The target is an NAD(P)H-binding protein from the Streptomycetaceae, or possibly one domain of it. The site is made mostly of loops, with a little helix and strand, and the binder is an 89-residue miniprotein.

Target sequence: MRLLELTPLLRGPQPGGAIIDTRPWNSADAVRSAAAERGHRLTRLEPGPAAAGPVTDALAGADGVVIAPQSTPQPDTATAGRDLAAALLPLIQAAAPTAHIVLVSHFLVGHGRNHPNGKPGTWALRDFEHALRAGASGWTILRPTWLSQDPPGSYAVRLSQDPLADGLVTSSDIAAVVLTALESPHTARGLTAAIHNVPVTQPVADTGGFFAGLLPDAEFAGAR

Starting binder: SYLEERRSRIGILAVTDEQAEEIEERLDDIPEILDEIEGEEPEFTRKTREEILEEAEEKFESGKKVSKSEDYKAVVVKVNGKNFLIVVA

Folding the sequences together gives this model.
Amino acid sequence: MRLLELTPLLRGPQPGGAIIDTRPWNSADAVRSAAAERGHRLTRLEPGPAAAGPVTDALAGADGVVIAPQSTPQPDTATAGRDLAAALLPLIQAAAPTAHIVLVSHFLVGHGRNHPNGKPGTWALRDFEHALRAGASGWTILRPTWLSQDPPGSYAVRLSQDPLADGLVTSSDIAAVVLTALESPHTARGLTAAIHNVPVTQPVADTGGFFAGLLPDAEFAGAR
Amino acid sequence: SYLEERRSRIGILAVTDEQAEEIEERLDDIPEILDEIEGEEPEFTRKTREEILEEAEEKFESGKKVSKSEDYKAVVVKVNGKNFLIVVA
Repeated sequence: MRLLELTPLLRGPQPGGAIIDTRPWNSADAVRSAAAERGHRLTRLEPGPAAAGPVTDALAGADGVVIAPQSTPQPDTATAGRDLAAALLPLIQAAAPTAHIVLVSHFLVGHGRNHPNGKPGTWALRDFEHALRAGASGWTILRPTWLSQDPPGSYAVRLSQDPLADGLVTSSDIAAVVLTALESPHTARGLTAAIHNVPVTQPVADTGGFFAGLLPDAEFAGAR
Repeated sequence: SYLEERRSRIGILAVTDEQAEEIEERLDDIPEILDEIEGEEPEFTRKTREEILEEAEEKFESGKKVSKSEDYKAVVVKVNGKNFLIVVA
């Protein structure tokens, strides 16, 4: 497949301003490595403030898109998530209307403001999630839990639709779930789930059908 | 254990030595401190996370350098030379 990984800044760039490049799974190139192992061509692009031309060119012929925002605890504005969605999602819709979109979000979005680690950046991701759900593209929203530094393959991976899901997950397992959603979009269409490793030893190969038994967001009565 | 029963409400922040000193002087002001410092999202192995929570549990049981608030429990622990603020709401 031809895949595009977009790593936009959730916080707008500032002259001399700090960009918190602390999404460890993204910095580990896990999606690029897994895509190459699976025989996909993956292009990675960090869209800047003038993103339209480069993003449109990179989207030409893309079969799927993964969006992994570089988030900060303190976004520049209260509308940062909506502003990023307004800048980016129409470009994807215009240039690759049939491409499935996988958003790499964060599990704290489900926990909300009551979690001690909750930050304004969590709400920027929530706003982006809402905009993605409202759009015309096929989508999957994945919410990784705490990033684990355990060796790849130490534990099985599971998805959870509990809004209070918590756990640890490796970058390689996040990438495996992302790529499975892009390869088989009908199995993952229109749902939100947290990703975590199972703390008991189970074979990694027993993870086929990651999305089995999960419900589309349209079938939930409560907030997502 | 206390922390195991409240796992979904445990905040963990990596903090500097300088931040850890300030935090331990202001354990009853944690909501204000959380607005003043960013802390970093921790990266750890499952074993290291368990060690952090075990150290926090020991400090909660001893009552030494622990918050006295009725709204939360908070403590600073040091594991493998790194400081962590643990908050249970």

Nothing here is measured in a lab: the structures and the outcomes are all computed. Each mutant is built on, and compared with, the best design so far, called the incumbent. Substitutions are always in the binder, and residues of the other chain are marked as the target's.

## Positions 43, 49 and 87

Q: In the starting binder, loop residue E43 lies against target L147 and hydrogen-bonds to target Q149. Helical R49 forms a salt bridge with target D166 and touches target L168, while strand residue V87 rests on target P116. What does E43Y+R49K+V87L do?

A: Predicted binding is greatly reduced, and no reliable bound arrangement emerges. The substitutions disturb separate parts of the interface at once, so none can be singled out.

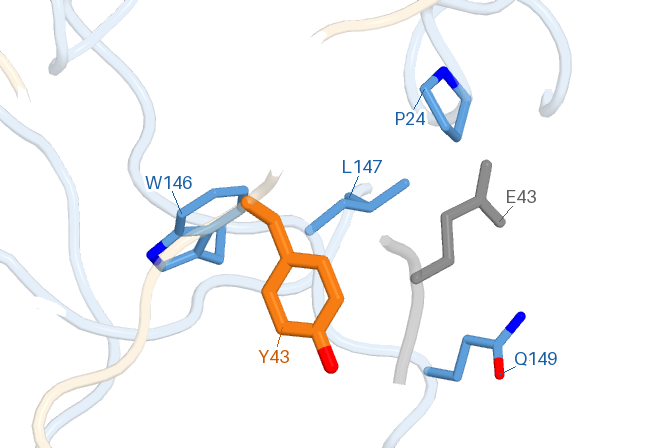
E43Y, laid onto the earlier pose near target W146, L147 and Q149, with the old side chain gray, the new one orange and target residues blue. Here and below, any dashes link polar atoms that lie close in one sampled model; only those that persist from model to model count as bonds in the text.

## Positions 8 and 12

Q: S8, in the first helix, grazes target H111, H115, L164 and D166. I12, in the first strand, makes a backbone hydrogen bond to target N117. How does S8E+I12V fare?

A: The pair is predicted to be tolerated, and the incumbent stays. E8 only brushes the target histidines, and V12 keeps the hydrogen bond, which needs no particular side chain.

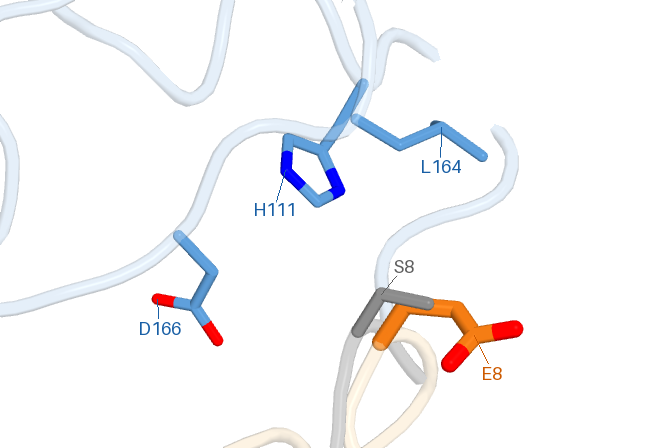
S8E beside target H111, L164 and D166.

## Positions 11 and 45

Q: Strand residue G11 lightly touches target H115, P116 and N117, and loop residue T45 sits against target Q149 and D150. What follows from G11W+T45R?

A: It is predicted to be severely damaging, leaving no dependable pose. Tryptophan may not fit where glycine lies so near the target, although arginine could also crowd its own site.

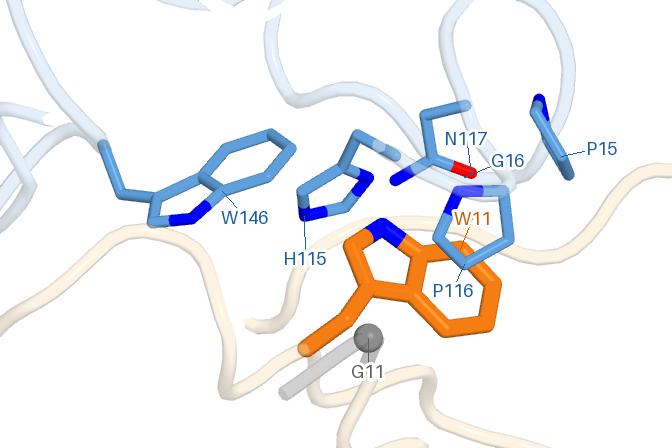
G11W with target H115, P116, N117 and W146.

## Position 34

Q: L34, in the third helix, hydrogen-bonds through its backbone to target K119. What is the effect of L34M?

A: Predicted binding is essentially unchanged, so leucine remains. M34 makes the same backbone bond, and its similar size and hydrophobicity probably make it an easy stand-in.

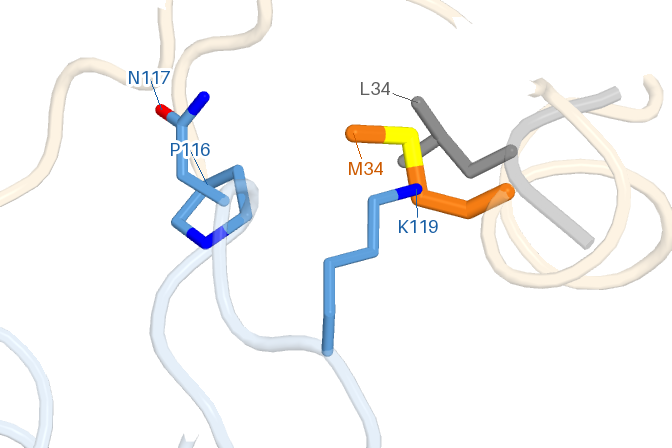
L34M near target P116, N117 and K119.

## Positions 11, 43 and 46

Q: G11 skirts target P116, and E43 contacts target L147 and Q149. R46, in the fourth helix, makes a backbone hydrogen bond to target D150 and lies against target Y155, L168 and P199. What about G11A+E43R+R46W?

A: Predicted binding is sharply reduced, and the binder cannot be placed with confidence. A rigid tryptophan may fit poorly where the flexible arginine lay, but the added methyl at 11 or the charge reversal at 43 could matter as much.

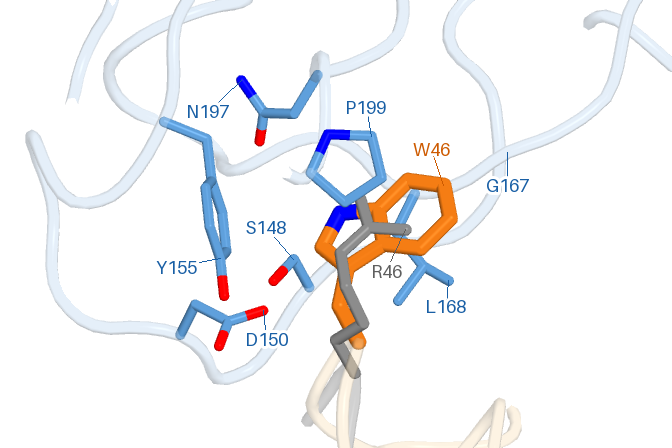
R46W among target D150, Y155, L168, N197 and P199.

## Positions 11 and 42

Q: G11 lies close to the target's H115–N117 loop, and loop residue P42 rests on target W146. How does G11E+P42E turn out?

A: This mutant is predicted to be very damaging, with no trustworthy complex. Glutamate gives up proline's rigidity and its nonpolar fit against an aromatic ring. G11 may also need to stay small: every mutant replacing it fares badly, though each carries other substitutions.

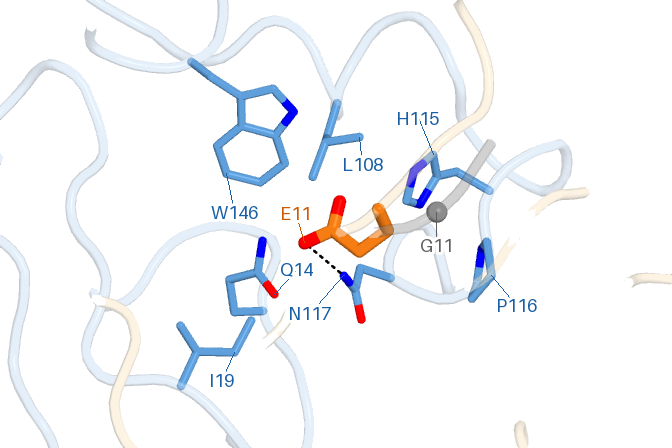
G11E with target H115, P116, N117 and W146.

## Position 12

Q: I12 holds target N117 through a backbone hydrogen bond. What happens with I12F?

A: Predicted binding is improved, and this mutant becomes the incumbent. F12 keeps the bond and also reaches target W146, while binder A89 settles onto target P116. The aromatic ring probably covers nonpolar surface that neither isoleucine nor valine reaches.

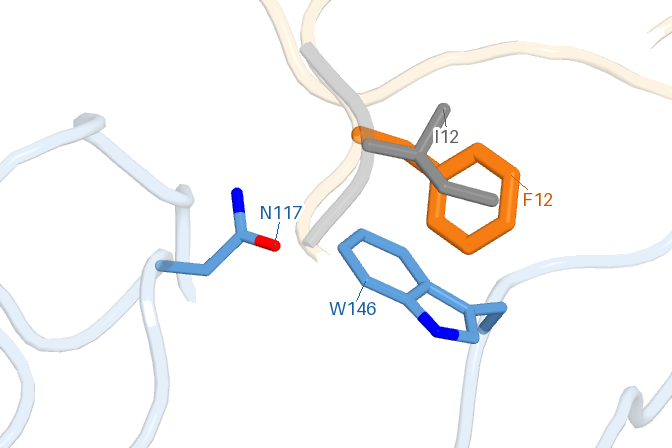
I12F beside target N117 and W146.

## Position 72

Q: Y72 sits in a loop and has no lasting contact with the target. What does Y72F do?

A: It is predicted to be tolerated, with no real gain, and is not kept. F72 makes no stable contact either, so the missing hydroxyl presumably matters little to the interface.

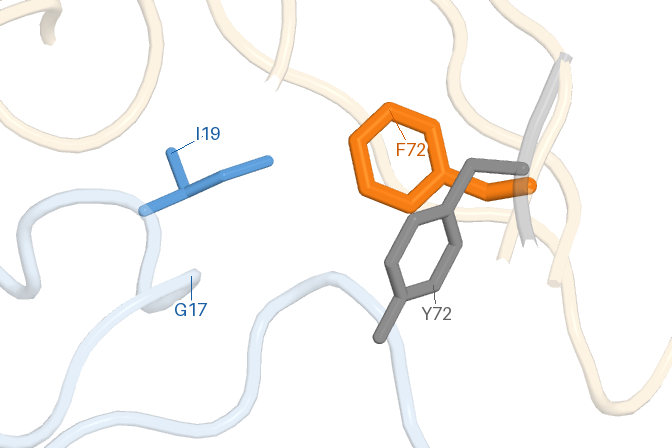
Y72F with target G17 and I19.

## Positions 38 and 43

Q: In the incumbent, loop residue E38 has no persistent target contact, and E43 leans on target Q149. How does E38D+E43I fare?

A: The pair is predicted to be advantageous, and both are carried forward. I43 lies against target L147 as well as Q149, whereas D38 merely grazes target G16 and G17. Binder E41 regains a hydrogen bond to target H106 seen in the starting design, and binder F44 adds a backbone bond with target L147. Isoleucine may suit the neighboring leucine and favor an extended backbone, but its share is not isolated.

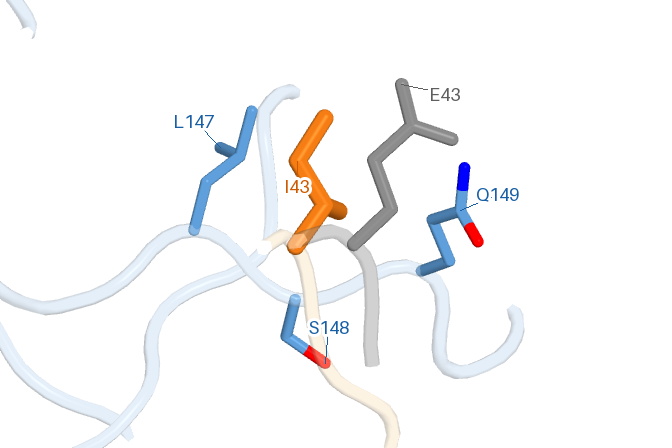
E43I against target L147, S148 and Q149.

## Position 39

Q: Loop residue G39 makes only glancing contact with target I19. What comes of G39R?

A: Predicted binding is about unchanged, and glycine stays. R39 does lie against target N117 and hydrogen-bonds to it and to the backbone of target G118. Binder E40 gains a salt bridge with target K119, and binder L34 meets target P116. These additions bring no clear benefit, perhaps because exposed polar bonds compete with water.

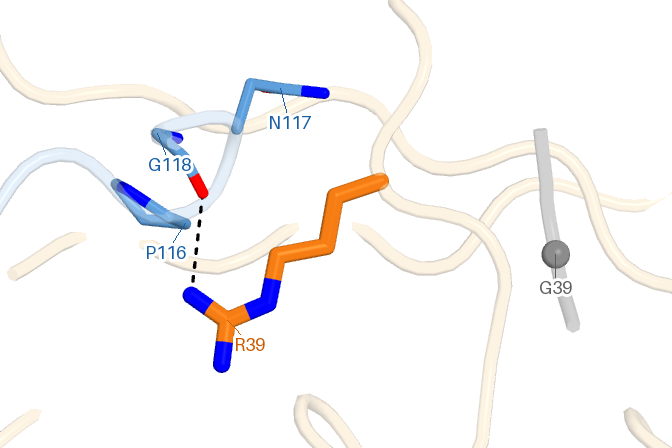
G39R near target P116, N117 and G118, with the old binder laid onto the new pose.

## Positions 44, 49 and 89

Q: Loop residue F44 rests on target W146 and L168 and pairs its backbone with target L147 and Q149. R49 has its salt bridge to target D166 and touches L168, and the terminal A89 touches target P116. What does F44I+R49Q+A89P do?

A: Predicted binding is improved, and all three join the incumbent. I44 retains only the backbone bond with target Q149. Q49 loses the salt bridge but stays on target L168, P89 stays on target P116, and binder S8 now presses against target D166. The contacts do not readily explain the gain, though proline may stiffen the chain end. In this combination, both the ring at 44 and the salt bridge are dispensable.

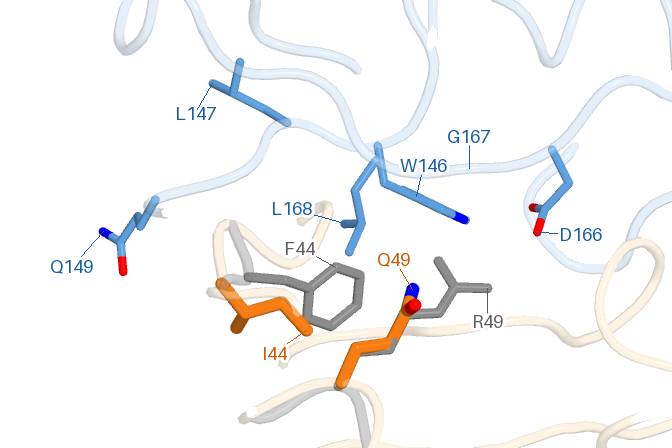
F44I and R49Q with target W146, L147, Q149, D166 and L168.

## Positions 34, 43 and 44

Q: L34 bonds through its backbone to target K119, I43 lies on target L147 and Q149, and I44 pairs with the backbone of Q149. What about L34W+I43K+I44R?

A: The combination is predicted to be highly damaging, and no convincing pose remains. Long cationic side chains may suit this partly nonpolar stretch poorly, and the bulk of W34 is another possible cause.

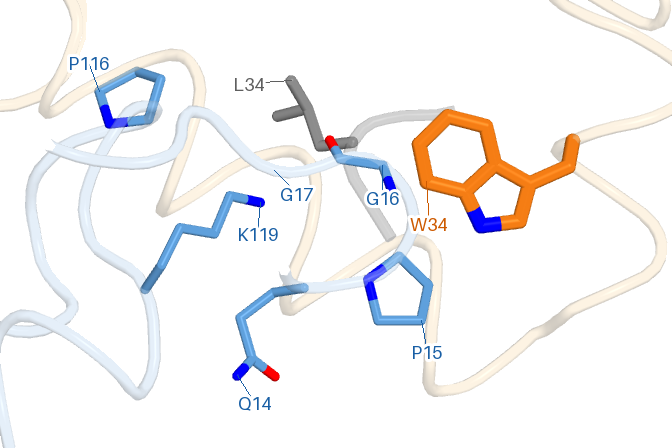
L34W, laid onto the earlier pose near target P15, G16, P116 and K119.

## Position 9

Q: R9, in the first helix, just brushes target H115 and P116. What is the effect of R9E?

A: Predicted binding is reduced, so arginine is retained. E9 brushes the same residues, while binder R7 gains a salt bridge with target D166 and binder S8 a backbone bond to target H115. The contacts do not account for the loss. Reversing the charge might unsettle the already acidic binder.

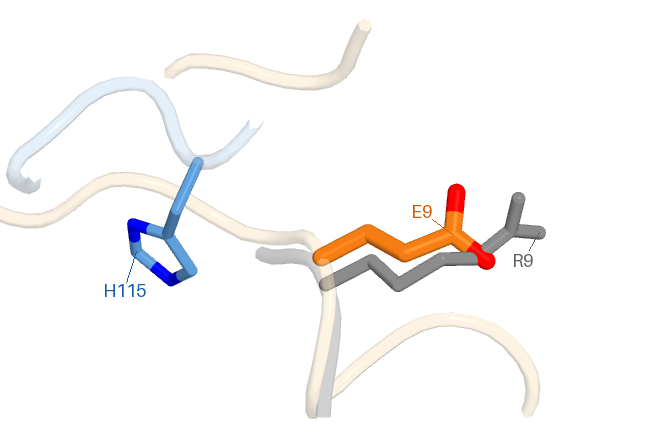
R9E beside target H115.

## Positions 34 and 42

Q: L34 has its backbone bond to target K119, and P42 sits on target W146. How does L34M+P42K turn out?

A: Predicted binding is greatly reduced. M34 touches target P116 but loses the bond to K119. K42 still meets target W146, yet binder E41 comes off that ring and binder S8 leaves target D166. Since L34M alone is tolerated in the starting design, P42K is the likelier cause, perhaps because proline holds the loop in shape.

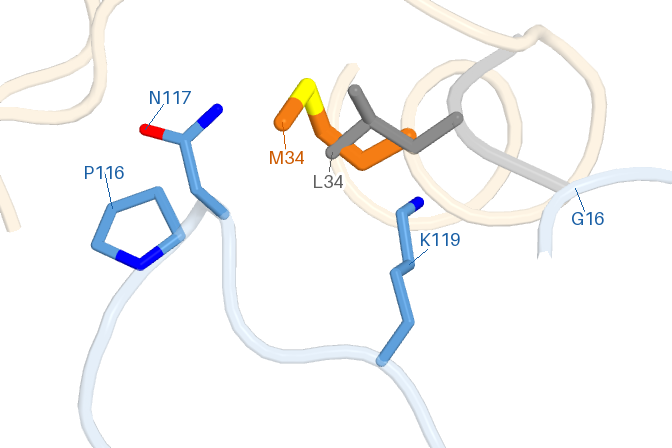
L34M with target G16, P116, N117 and K119.

## Position 39 again

Q: G39 now grazes target A18 and I19. What follows from G39I?

A: Predicted binding is nearly unchanged, and the incumbent stands. I39 only skims target Q14, while binder S8 gains a backbone bond to target H115 and binder L13 meets target N117. With both arginine and isoleucine tolerated, this position seems to have room to spare.

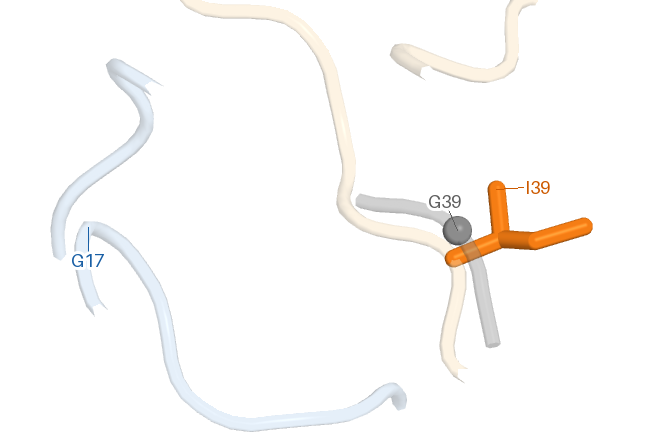
G39I near target G17.

## Positions 12, 38 and 39

Q: F12 bonds to target N117 and rests on target W146. D38 lightly touches target G16 and G17, as G39 does target A18 and I19. What does F12I+D38E+G39L do?

A: It is predicted to be strongly damaging, and the binder shifts on the target. I12 keeps its backbone bond but loses target W146, and binder S8 leaves target D166. E38 meets target P15, while L39 grazes target A18 and K119. Losing the ring probably contributes, given the earlier gain from I12F alone, but the other substitutions may share the blame.

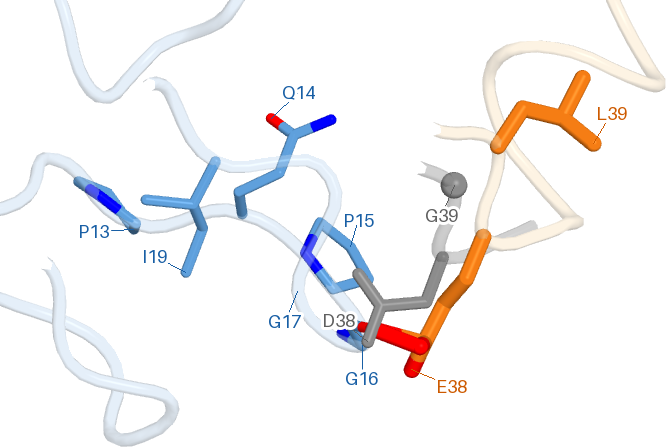
D38E and G39L with target P15, G16, G17 and I19.

## Positions 36 and 89

Q: E36, in the third helix, is in faint contact with target P15 and G16, and P89 sits on target P116. How does E36V+P89M fare?

A: Predicted binding is severely reduced, with no well-defined pose. Valine favors helices less than glutamate does, and methionine is longer and more flexible than proline, so either could be responsible.

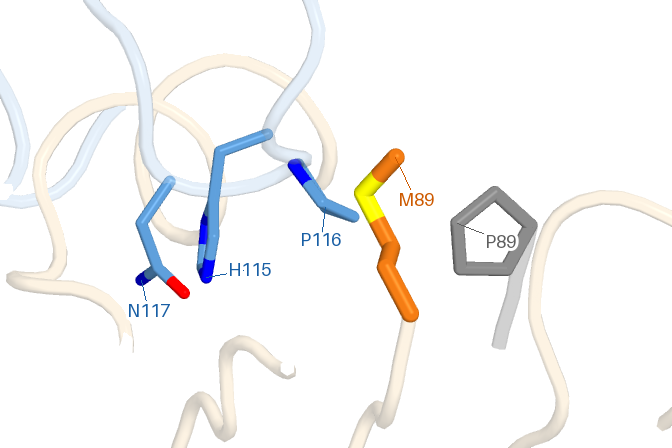
P89M, laid onto the earlier pose beside target H115, P116 and N117.

## Positions 12 and 34

Q: F12 contacts target N117 and W146, and the backbone of L34 bonds to target K119. What happens with F12Y+L34V?

A: The pair is predicted to be very damaging, and the complex is no longer modelled reliably. Tyrosine might bury a hydroxyl without a partner, or the branched valine might disturb the helix at 34. Neither is tested alone.

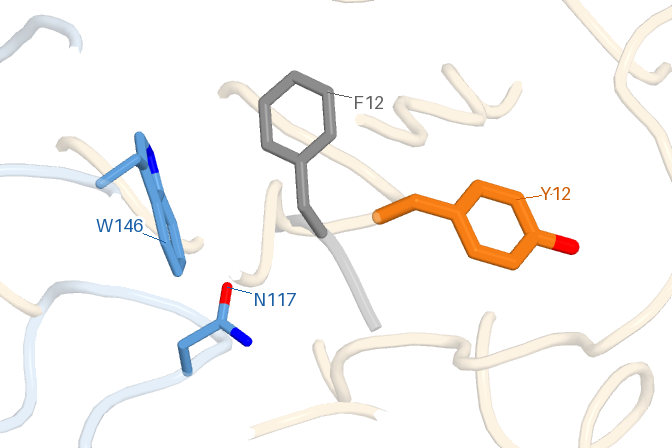
F12Y, laid onto the earlier pose near target N117 and W146.

## What the target wants

The best design carries I12F+E38D+E43I+F44I+R49Q+A89P. Its predicted binding is greatly improved over the start, and its interface is modelled with confidence.

Final binder: SYLEERRSRIGFLAVTDEQAEEIEERLDDIPEILDEIDGEEPIITRKTQEEILEEAEEKFESGKKVSKSEDYKAVVVKVNGKNFLIVVP

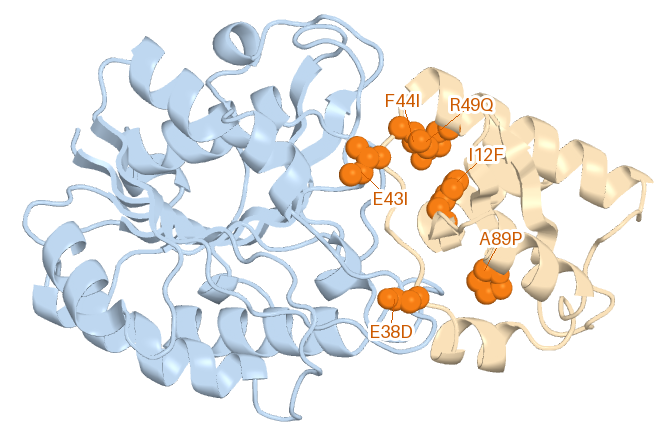
The whole final complex, with the target pale blue, the binder pale orange and side chains that differ from the start as orange spheres.

The predictions favor a binder that covers target W146 and follows the neighboring backbones. Phenylalanine at binder position 12 has the clearest support, and it shares W146 with binder E41, which also hydrogen-bonds to target H106, and P42, which is best left as proline. Isoleucines at binder 43 and 44 suit the target's L147–Q149 stretch, the first through its side chain and the second through its backbone.

Further along, binder T45 lies on target Q149 and D150. Binder R46 rests on target Y155 and L168 and hydrogen-bonds to target D150 and N197, while a neutral glutamine at 49 suffices against L168. Elsewhere, the backbones of binder I10, F12 and L34 bond to target H115, N117 and K119 respectively, and compact nonpolar side chains, binder V87 and P89, cover target P116.

Binder positions 39 and 72 accept the single substitutions tried, but gain nothing clear from them. The predictions argue against glutamate at 9. Less firmly, because the evidence comes from combined substitutions, they also discourage replacing G11, putting charge at 42 or positive charge at 43–45, and using tryptophan at 34 or 46.